Q: The target is an integron-associated effector binding protein domain-containing protein, with this sequence: MFLNILASIRTNNFQDEHCIEKIQALWQEQEGAVKEAFAQGEPVYAVYHDYASDYKGDYSLSICRLTDGELYDFDTSEQTYQVFEADKEDSQAVLHAWQRIWQAEETGELHRDYTIDFEKYDPDQTVAVFVATQKH

The starting binder is a nanobody: EVQLVESGGGLVQAGGSLRLSCAASGFTLGYLYMGWYRQAPGKQRVVVASIFFFVLTYYPDSVKGRFTISRDNAKNTVYLQMNSLKPEDTAVYYCAKIVYAGGIGEEHWGQGTQVTVSS

Structure prediction before any mutation:
């Protein structure tokens, strides 16, 4: 699929003391765009990209929407993904999904490509985390 | 410092209504998740209403059509309107705010407010 960036930040989960504040501000600035997408029945994407290293390093986070592919910032069509679905009744399901991903990576059960990963937020409240894997 | 303070609980007769308020301070209302939970004696805390991404609401079947979550960003407050109350709605009600990014996050809970529905 083809995605366009609406807004971006650069941060680090463990070394940027303002990480959560930056991500809140990123989403708050896009409130209008998010409401518009959901009103049209379209998902929104949180795209993790430009990793400096593994999950402990710096990364860019971009809020994205689908595009018709003429002008695009990301193309996910050639990447293999492992999908981690979020439980709608777990208010921390996305956090727990990332914790499971990191644990699987640390134990060698998951081999991440560190190209482009994303969270997909659907209008029906479905949330899933897509992590790029090394085997195409 | 983030604080969530619930108010508006109390005793009400079956069929009545209550409006709970959750006033947030030290932080702007969460964009990702705001929710109301309840815990009856001897039971697990369960969700009764939530808002994702400013607009996406969720209600379990037990309260759908009777409960409405809303928010007022200018007052930094989330509400739970509870109508057609039943004795089985008796519980401590908690408001929650959750923010996360890439595997880190913050979770904040209020102190809870008691709702008691008598027949």
């Amino acid at each position: 699929m083809f995605l366009n960036i609406l807004a971006s930040i650069r941060t680090n989960n463990f070394q940027d003391e303002h990480c959560i504040e930056k991500i809140q501000a990123l989403w708050q600035e896009q409130e209008g765009a998010v409401k518009e997408a959901f009103a049209q029945g379209e998902p929104v994407y949180a795209v993790y990209h430009d990793y400096a290293s593994d999950y402990k390093g710096d990364y860019s986070l971009s809020i994205c929407r689908l595009t018709d592919g003429e002008l695009y910032d990301f193309d996910t069509s050639e990447q293999t993904y492992q999908v981690f679905e979020a439980d709608k009744e777990d208010s921390q399901a996305v956090l727990h999904a990332w914790q499971r991903i990191w644990q699987a990576e640390e134990t060698g059960e998951l081999h991440r490509d560190y190209t482009i990963d994303f969270e997909k937020y659907d209008p029906d409240q479905t949330v899933a985390v897509f992590v790029a894997t090394q085997k195409h | 410092e983030v604080q969530l303070v619930e108010s508006g609980g109390g005793l009400v007769q079956a069929g009545g209504s209550l409006r709970l308020s959750c006033a947030a301070s030290g932080f702007t209302l969460g964009y990702l998740y705001m929710g109301w939970y309840r815990q009856a004696p001897g039971k697990q805390r369960v969700v009764v209403a939530s808002i994702f991404f400013f607009v996406l609401t969720y209600y379990p079947d037990s309260v759908k059509g009777r409960f409405t979550i809303s928010r007022d960003n200018a007052k930094n407050t989330v509400y739970l309107q509870m109508n057609s109350l039943k004795p089985e709605d008796t519980a401590v009600y908690y408001c929650a705010k959750i923010v996360y990014a890439g595997g880190i996050g913050e979770e904040h809970w209020g102190q809870g407010t008691q709702v008691t529905v008598s027949s």

How does it sit?

A: All structures and outcomes here are computed, not measured. Numbering runs sequentially along each chain, and residues are the binder's unless labelled target. In CDR2, F53 through L56 cover a patch around target W27, F38 and Y121. CDR3 lies against target I20, I23 and V94, while Y31 in CDR1 meets target Q24.

Q: L29 grazes target Q28, and F52 has no steady contact. Does L29->Y + F52->R weaken or strengthen the grip?

A: It strengthens the predicted grip, and this variant becomes the baseline for further mutations. Y29 packs against target Q28, while R52 only brushes target D90 and S91. The ring's broader surface may help, as may replacing an idle hydrophobic group.

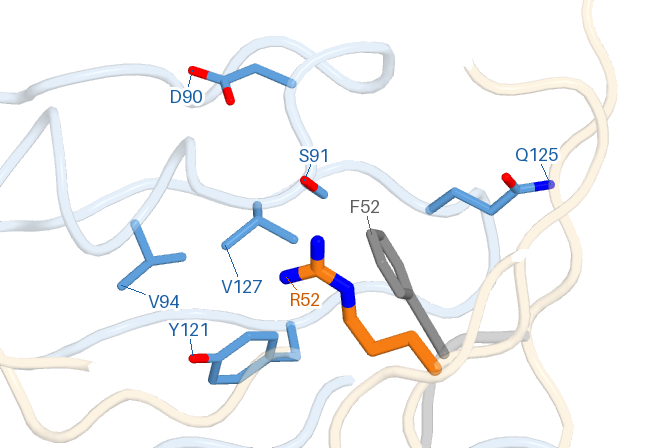
F52->R near target D90, S91 and Y121, with the old side chain gray, the new one orange and target residues blue. Each close-up shows one of several predicted models, with close polar atoms joined by dashes; some don't hold up in repeat predictions, and the text doesn't count them.

Q: M34 has no steady contact, and Y100 rests on target V94. Suppose M34->T + Y100->V were present. Would the binder be poorer?

A: No, it is predicted to be better, and both mutations join the baseline. T34 stays off the target, V100 still meets target V94, and the G30 backbone gains a hydrogen bond to target Q28. Smaller side chains may let the loops settle closer.

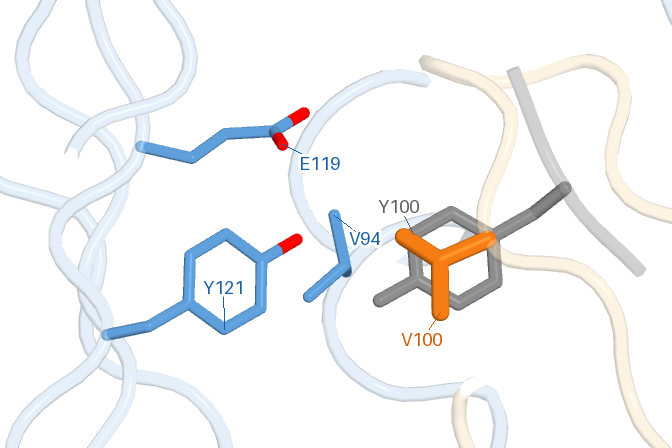
Y100->V beside target V94, E119 and Y121.

Q: Y29 lies on target Q28, and F53 on target F38, Y121, Q125 and V127. How does Y29->L + F53->G rate for affinity: positive, negative or null?

A: Strongly negative, by prediction. No reliable pose emerges, but glycine plausibly leaves a hole against the target's aromatic patch.

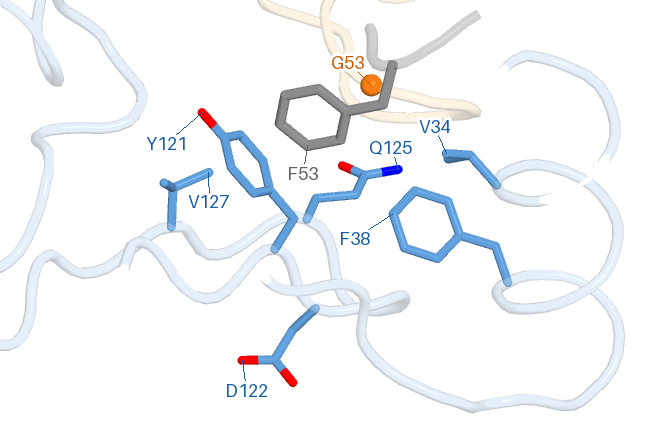
F53->G with target F38, Y121, Q125 and V127.

Q: F27 touches target Q24, and L32 target W27 and Y121. Is F27->Y + L32->K likely to make the binder stickier?

A: No, it is expected to be far less sticky. Y27 keeps its contact, and K32 meets target W27 and hydrogen-bonds to target Y121. Burying a charge among aromatic rings may cost more than that bond returns.

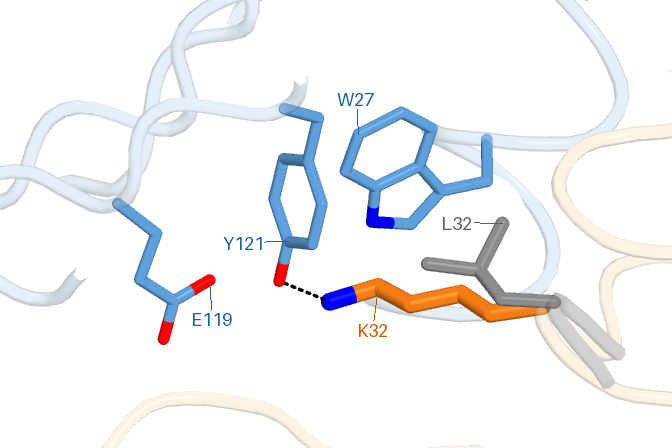
L32->K with target W27, E119 and Y121.

Q: Y31 now only grazes target Q24, and I98 sits against target S91. Does binding survive Y31->I + I98->T intact?

A: No, predicted binding weakens sharply. I31 still grazes target Q24, T98 merely brushes target S91 and Q92, and E107 loses its hydrogen bond to target Q92. The smaller threonine may loosen this region.

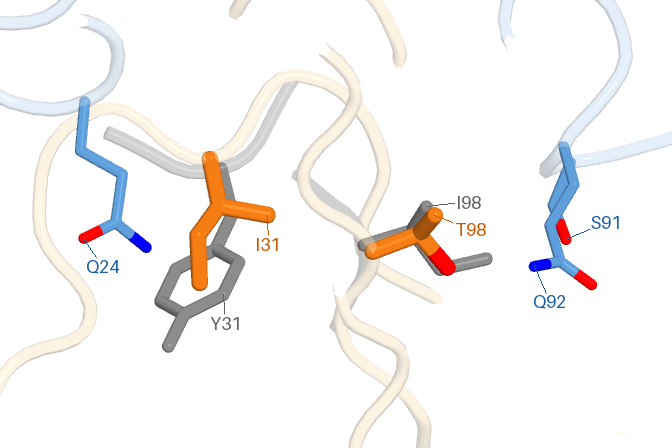
Y31->I + I98->T with target Q24, S91 and Q92.

Q: Y29 leans on target Q28, and E107 both packs against and hydrogen-bonds to target Q92. Does Y29->L + E107->D weaken or strengthen the grip?

A: It greatly weakens the modelled grip. L29 has no steady contact, and D107 keeps the bond without the packing. Both replacements may lack reach.

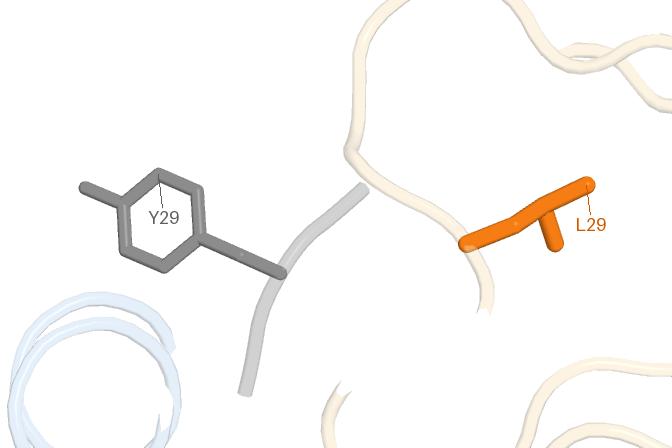
Y29->L, with the old binder laid onto the new pose and no target residue near enough to draw.

Q: F54 covers target W27, E31 and V34, while G103 skims target W98, W102 and their neighbours. With F54->N + G103->I, would the binder be poorer?

A: Yes, far poorer in the prediction, with no trustworthy pose. Asparagine gives up aromatic surface, and isoleucine may crowd the tryptophans; either could be responsible.

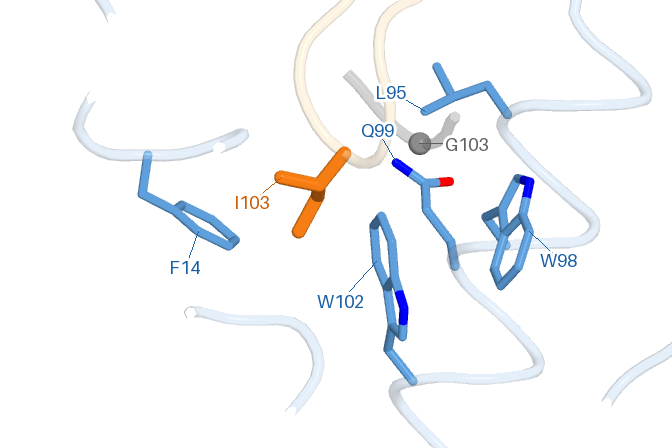
G103->I among target F14, L95, W98 and W102.

Q: V55 contacts target K35 and F38, and Y58 target K88. Rate V55->E + Y58->H for affinity.

A: Most likely very negative, as computed. Glutamate might seem suited to target K35, but no dependable pose supports that pairing. A charge may sit badly beside target F38, and histidine offers less surface than tyrosine.

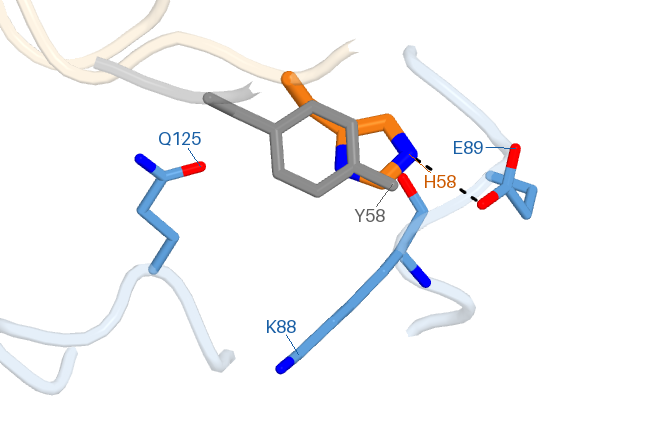
Y58->H near target K88, E89 and Q125.

Q: L32 touches target W27 and Y121, and E107 holds target Q92. Is L32->Y + E107->T likely to make the binder stickier?

A: No, much less sticky by prediction, and its placement is uncertain. Tyrosine may be too bulky beside those rings, and threonine too short to replace glutamate.

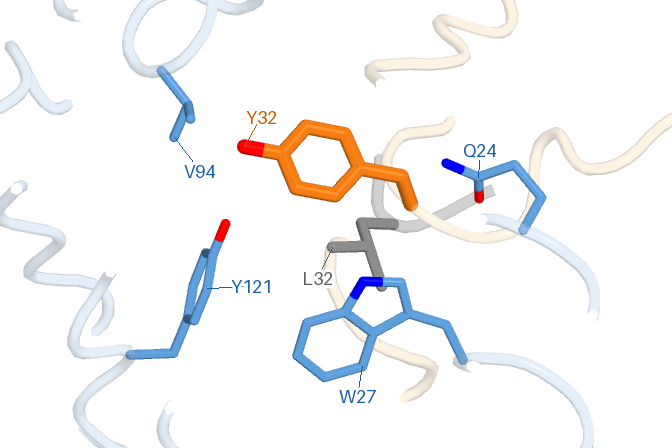
L32->Y with target Q24, W27, V94 and Y121.

Q: L32 has those same partners, and L56 nestles against target F38, P123 and Q125. Does binding survive L32->F + L56->Y intact?

A: No, computed binding falls steeply. F32 keeps target W27 but loses target Y121, and Y56 loses target P123. Flat rings seem to fit at least one of these sites worse than leucine.

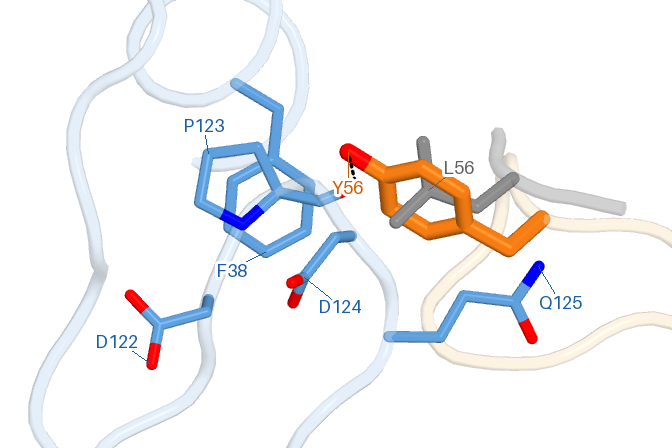
L56->Y beside target F38, P123 and Q125.

Q: Y33 rests on target S91, and G103 skims the target tryptophans. Does Y33->H + G103->A weaken or strengthen the grip?

A: It weakens the predicted grip severely. A103 packs against target W98 and W102, but H33 has no steady contact, and Y29 and G30 let go of target Q28. Loosening CDR1 may outweigh the new packing.

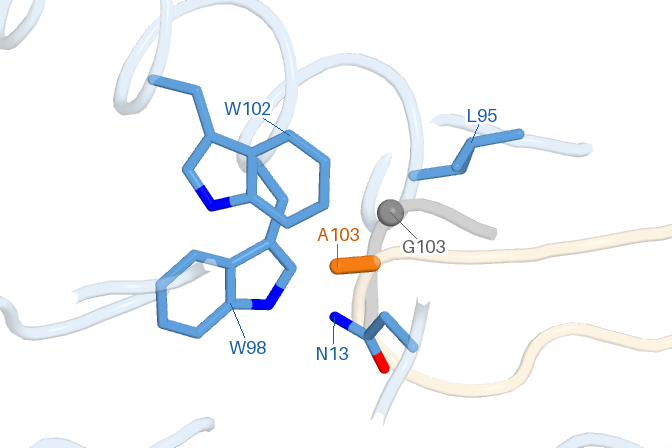
G103->A with target N13, L95, W98 and W102.

Q: F27 lies against target Q24, and F53 against target F38, Y121, Q125 and V127. Suppose F27->H + F53->L were present. Would the binder be poorer?

A: No, it is predicted to be far better, and this becomes the baseline. H27 keeps the packing and adds a hydrogen bond to target Q24, while L53 fits against target W27, F38 and Y121. Histidine plausibly suits the polar amide and leucine the space between the rings, though neither is tested alone.

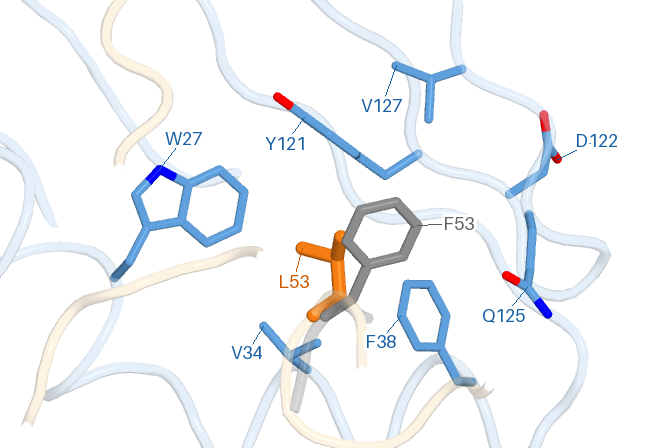
F53->L among target W27, F38, Y121 and V127.

Q: V55 meets target K35 and F38, and A101 target I23. Is V55->E + A101->I positive, negative or null for affinity?

A: Heavily negative in the model, with no credible pose. Both variants carrying E55 fare this way, which casts suspicion on the charge, though branched isoleucine may also fit poorly.

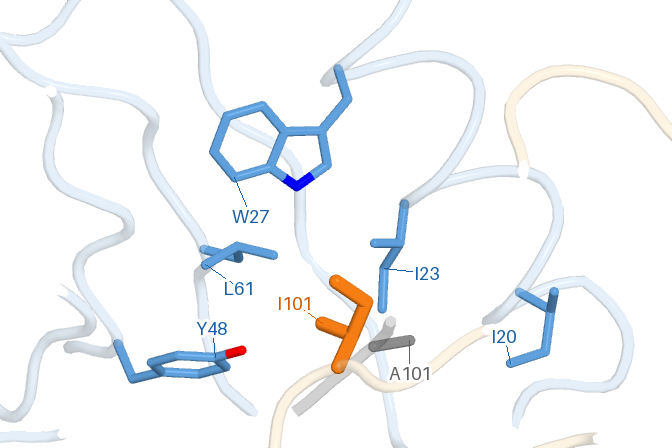
A101->I near target I23, W27, Y48 and L61.

Q: F54 covers target W27, Q28, E31 and V34. Y58 lies along target K88 and E89, hydrogen-bonding to the latter. Is F54->K + Y58->N likely to make the binder stickier?

A: No, it is expected to be far less sticky, and no pose is convincing. Losing both rings probably removes packing that any attraction between lysine and target E31 cannot replace.

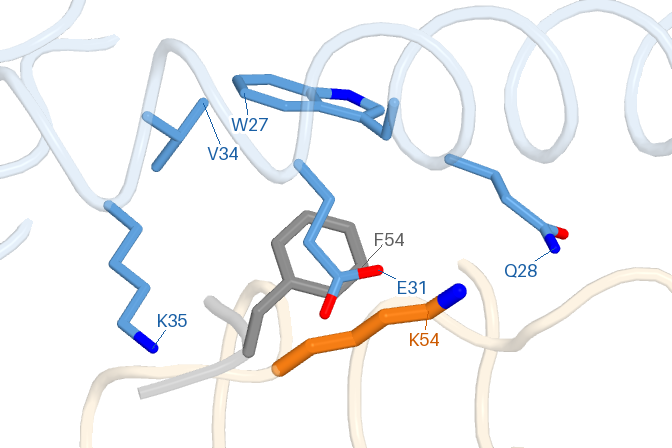
F54->K with target W27, Q28, E31 and V34.

Q: Y29 touches target Q28, and L56 target F38, P123 and Q125. Does binding survive Y29->V + L56->W intact?

A: No, modelled binding weakens. Both keep those partners, and W56 adds target Y121 and D122, so the contacts do not explain the decline.

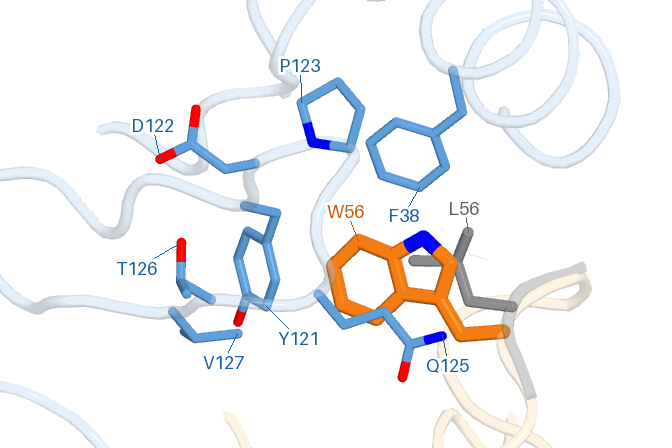
L56->W beside target F38, Y121, D122, P123 and Q125.

Q: G103 lightly touches target L95, W98 and W102, and G105 target I20 and L95. Does G103->A + G105->K weaken or strengthen the grip?

A: It greatly weakens the computed grip. A103 packs against target F14 and W102, and K105 hydrogen-bonds to target Q92, but H27 and R52 lose their bonds to target Q24 and K88. CDR3 may need glycine's small size or flexibility for the other loops to seat well.

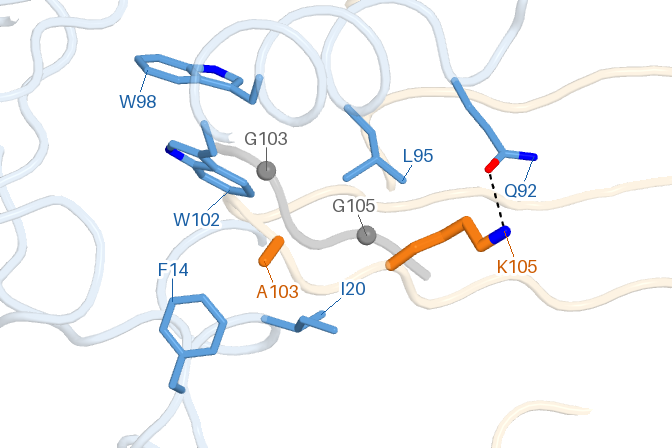
G103->A + G105->K with target F14, Q92, L95 and W102.

Q: L53 sits against target W27, F38 and Y121, and A101 against target I23. With L53->M + A101->M, would the binder be poorer?

A: No, it is predicted to be about as good, so the baseline stays. M53 adds target V34 and M101 adds target W27, Y48 and L61, while V99 loses target I20. Flexible methionines seem to fit without net benefit.

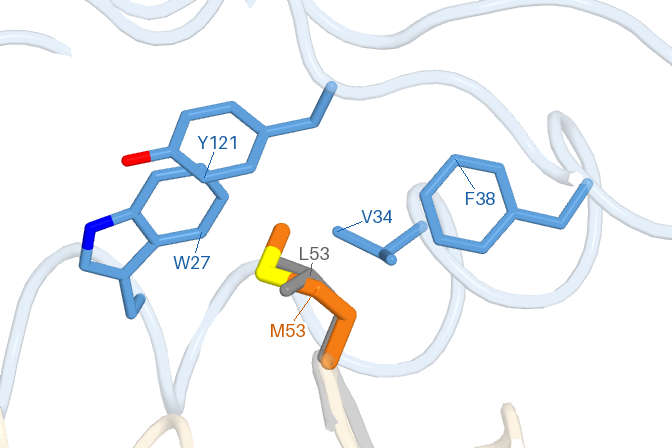
L53->M among target W27, V34, F38 and Y121.

Q: Which design comes out best overall?

A: The one carrying F27->H + L29->Y + M34->T + F52->R + F53->L + Y100->V. It is predicted to bind far better than the start, with a confidently modelled interface.

Its sequence is: EVQLVESGGGLVQAGGSLRLSCAASGHTYGYLYTGWYRQAPGKQRVVVASIRLFVLTYYPDSVKGRFTISRDNAKNTVYLQMNSLKPEDTAVYYCAKIVVAGGIGEEHWGQGTQVTVSS

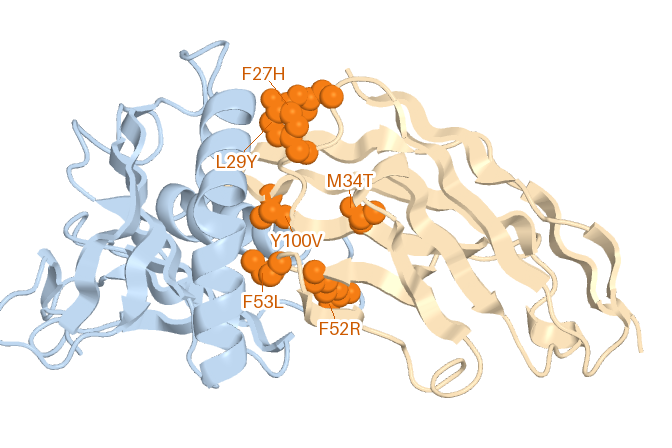
The final complex, with the target pale blue, the binder pale orange and side chains that differ from the start as orange spheres.

Q: What does this target want from a binder?

A: The predictions favor a hydrophobic centre against target W27, F38 and Y121: leucine at binder positions 32 and 56, leucine or perhaps methionine at 53, phenylalanine at 54 and valine at 55. Around it they favor rings and hydrogen-bonding groups, with H27 on target Q24, Y29 on target Q28, R52 on the backbone of target K88, and Y58 on target E89. In CDR3 they favor aliphatic side chains at 98 through 101 and 104, with G103, G105 and E107 retained.

Because the mutations come in pairs, blame at any one position is an inference. Still, the predictions argue against charge at 32, 54 or 55, aromatic bulk at 32 or 56, removing the side chain at 53, and enlarging G103. Extra contacts alone do not ensure better predicted binding, especially when CDR1 loses its hold.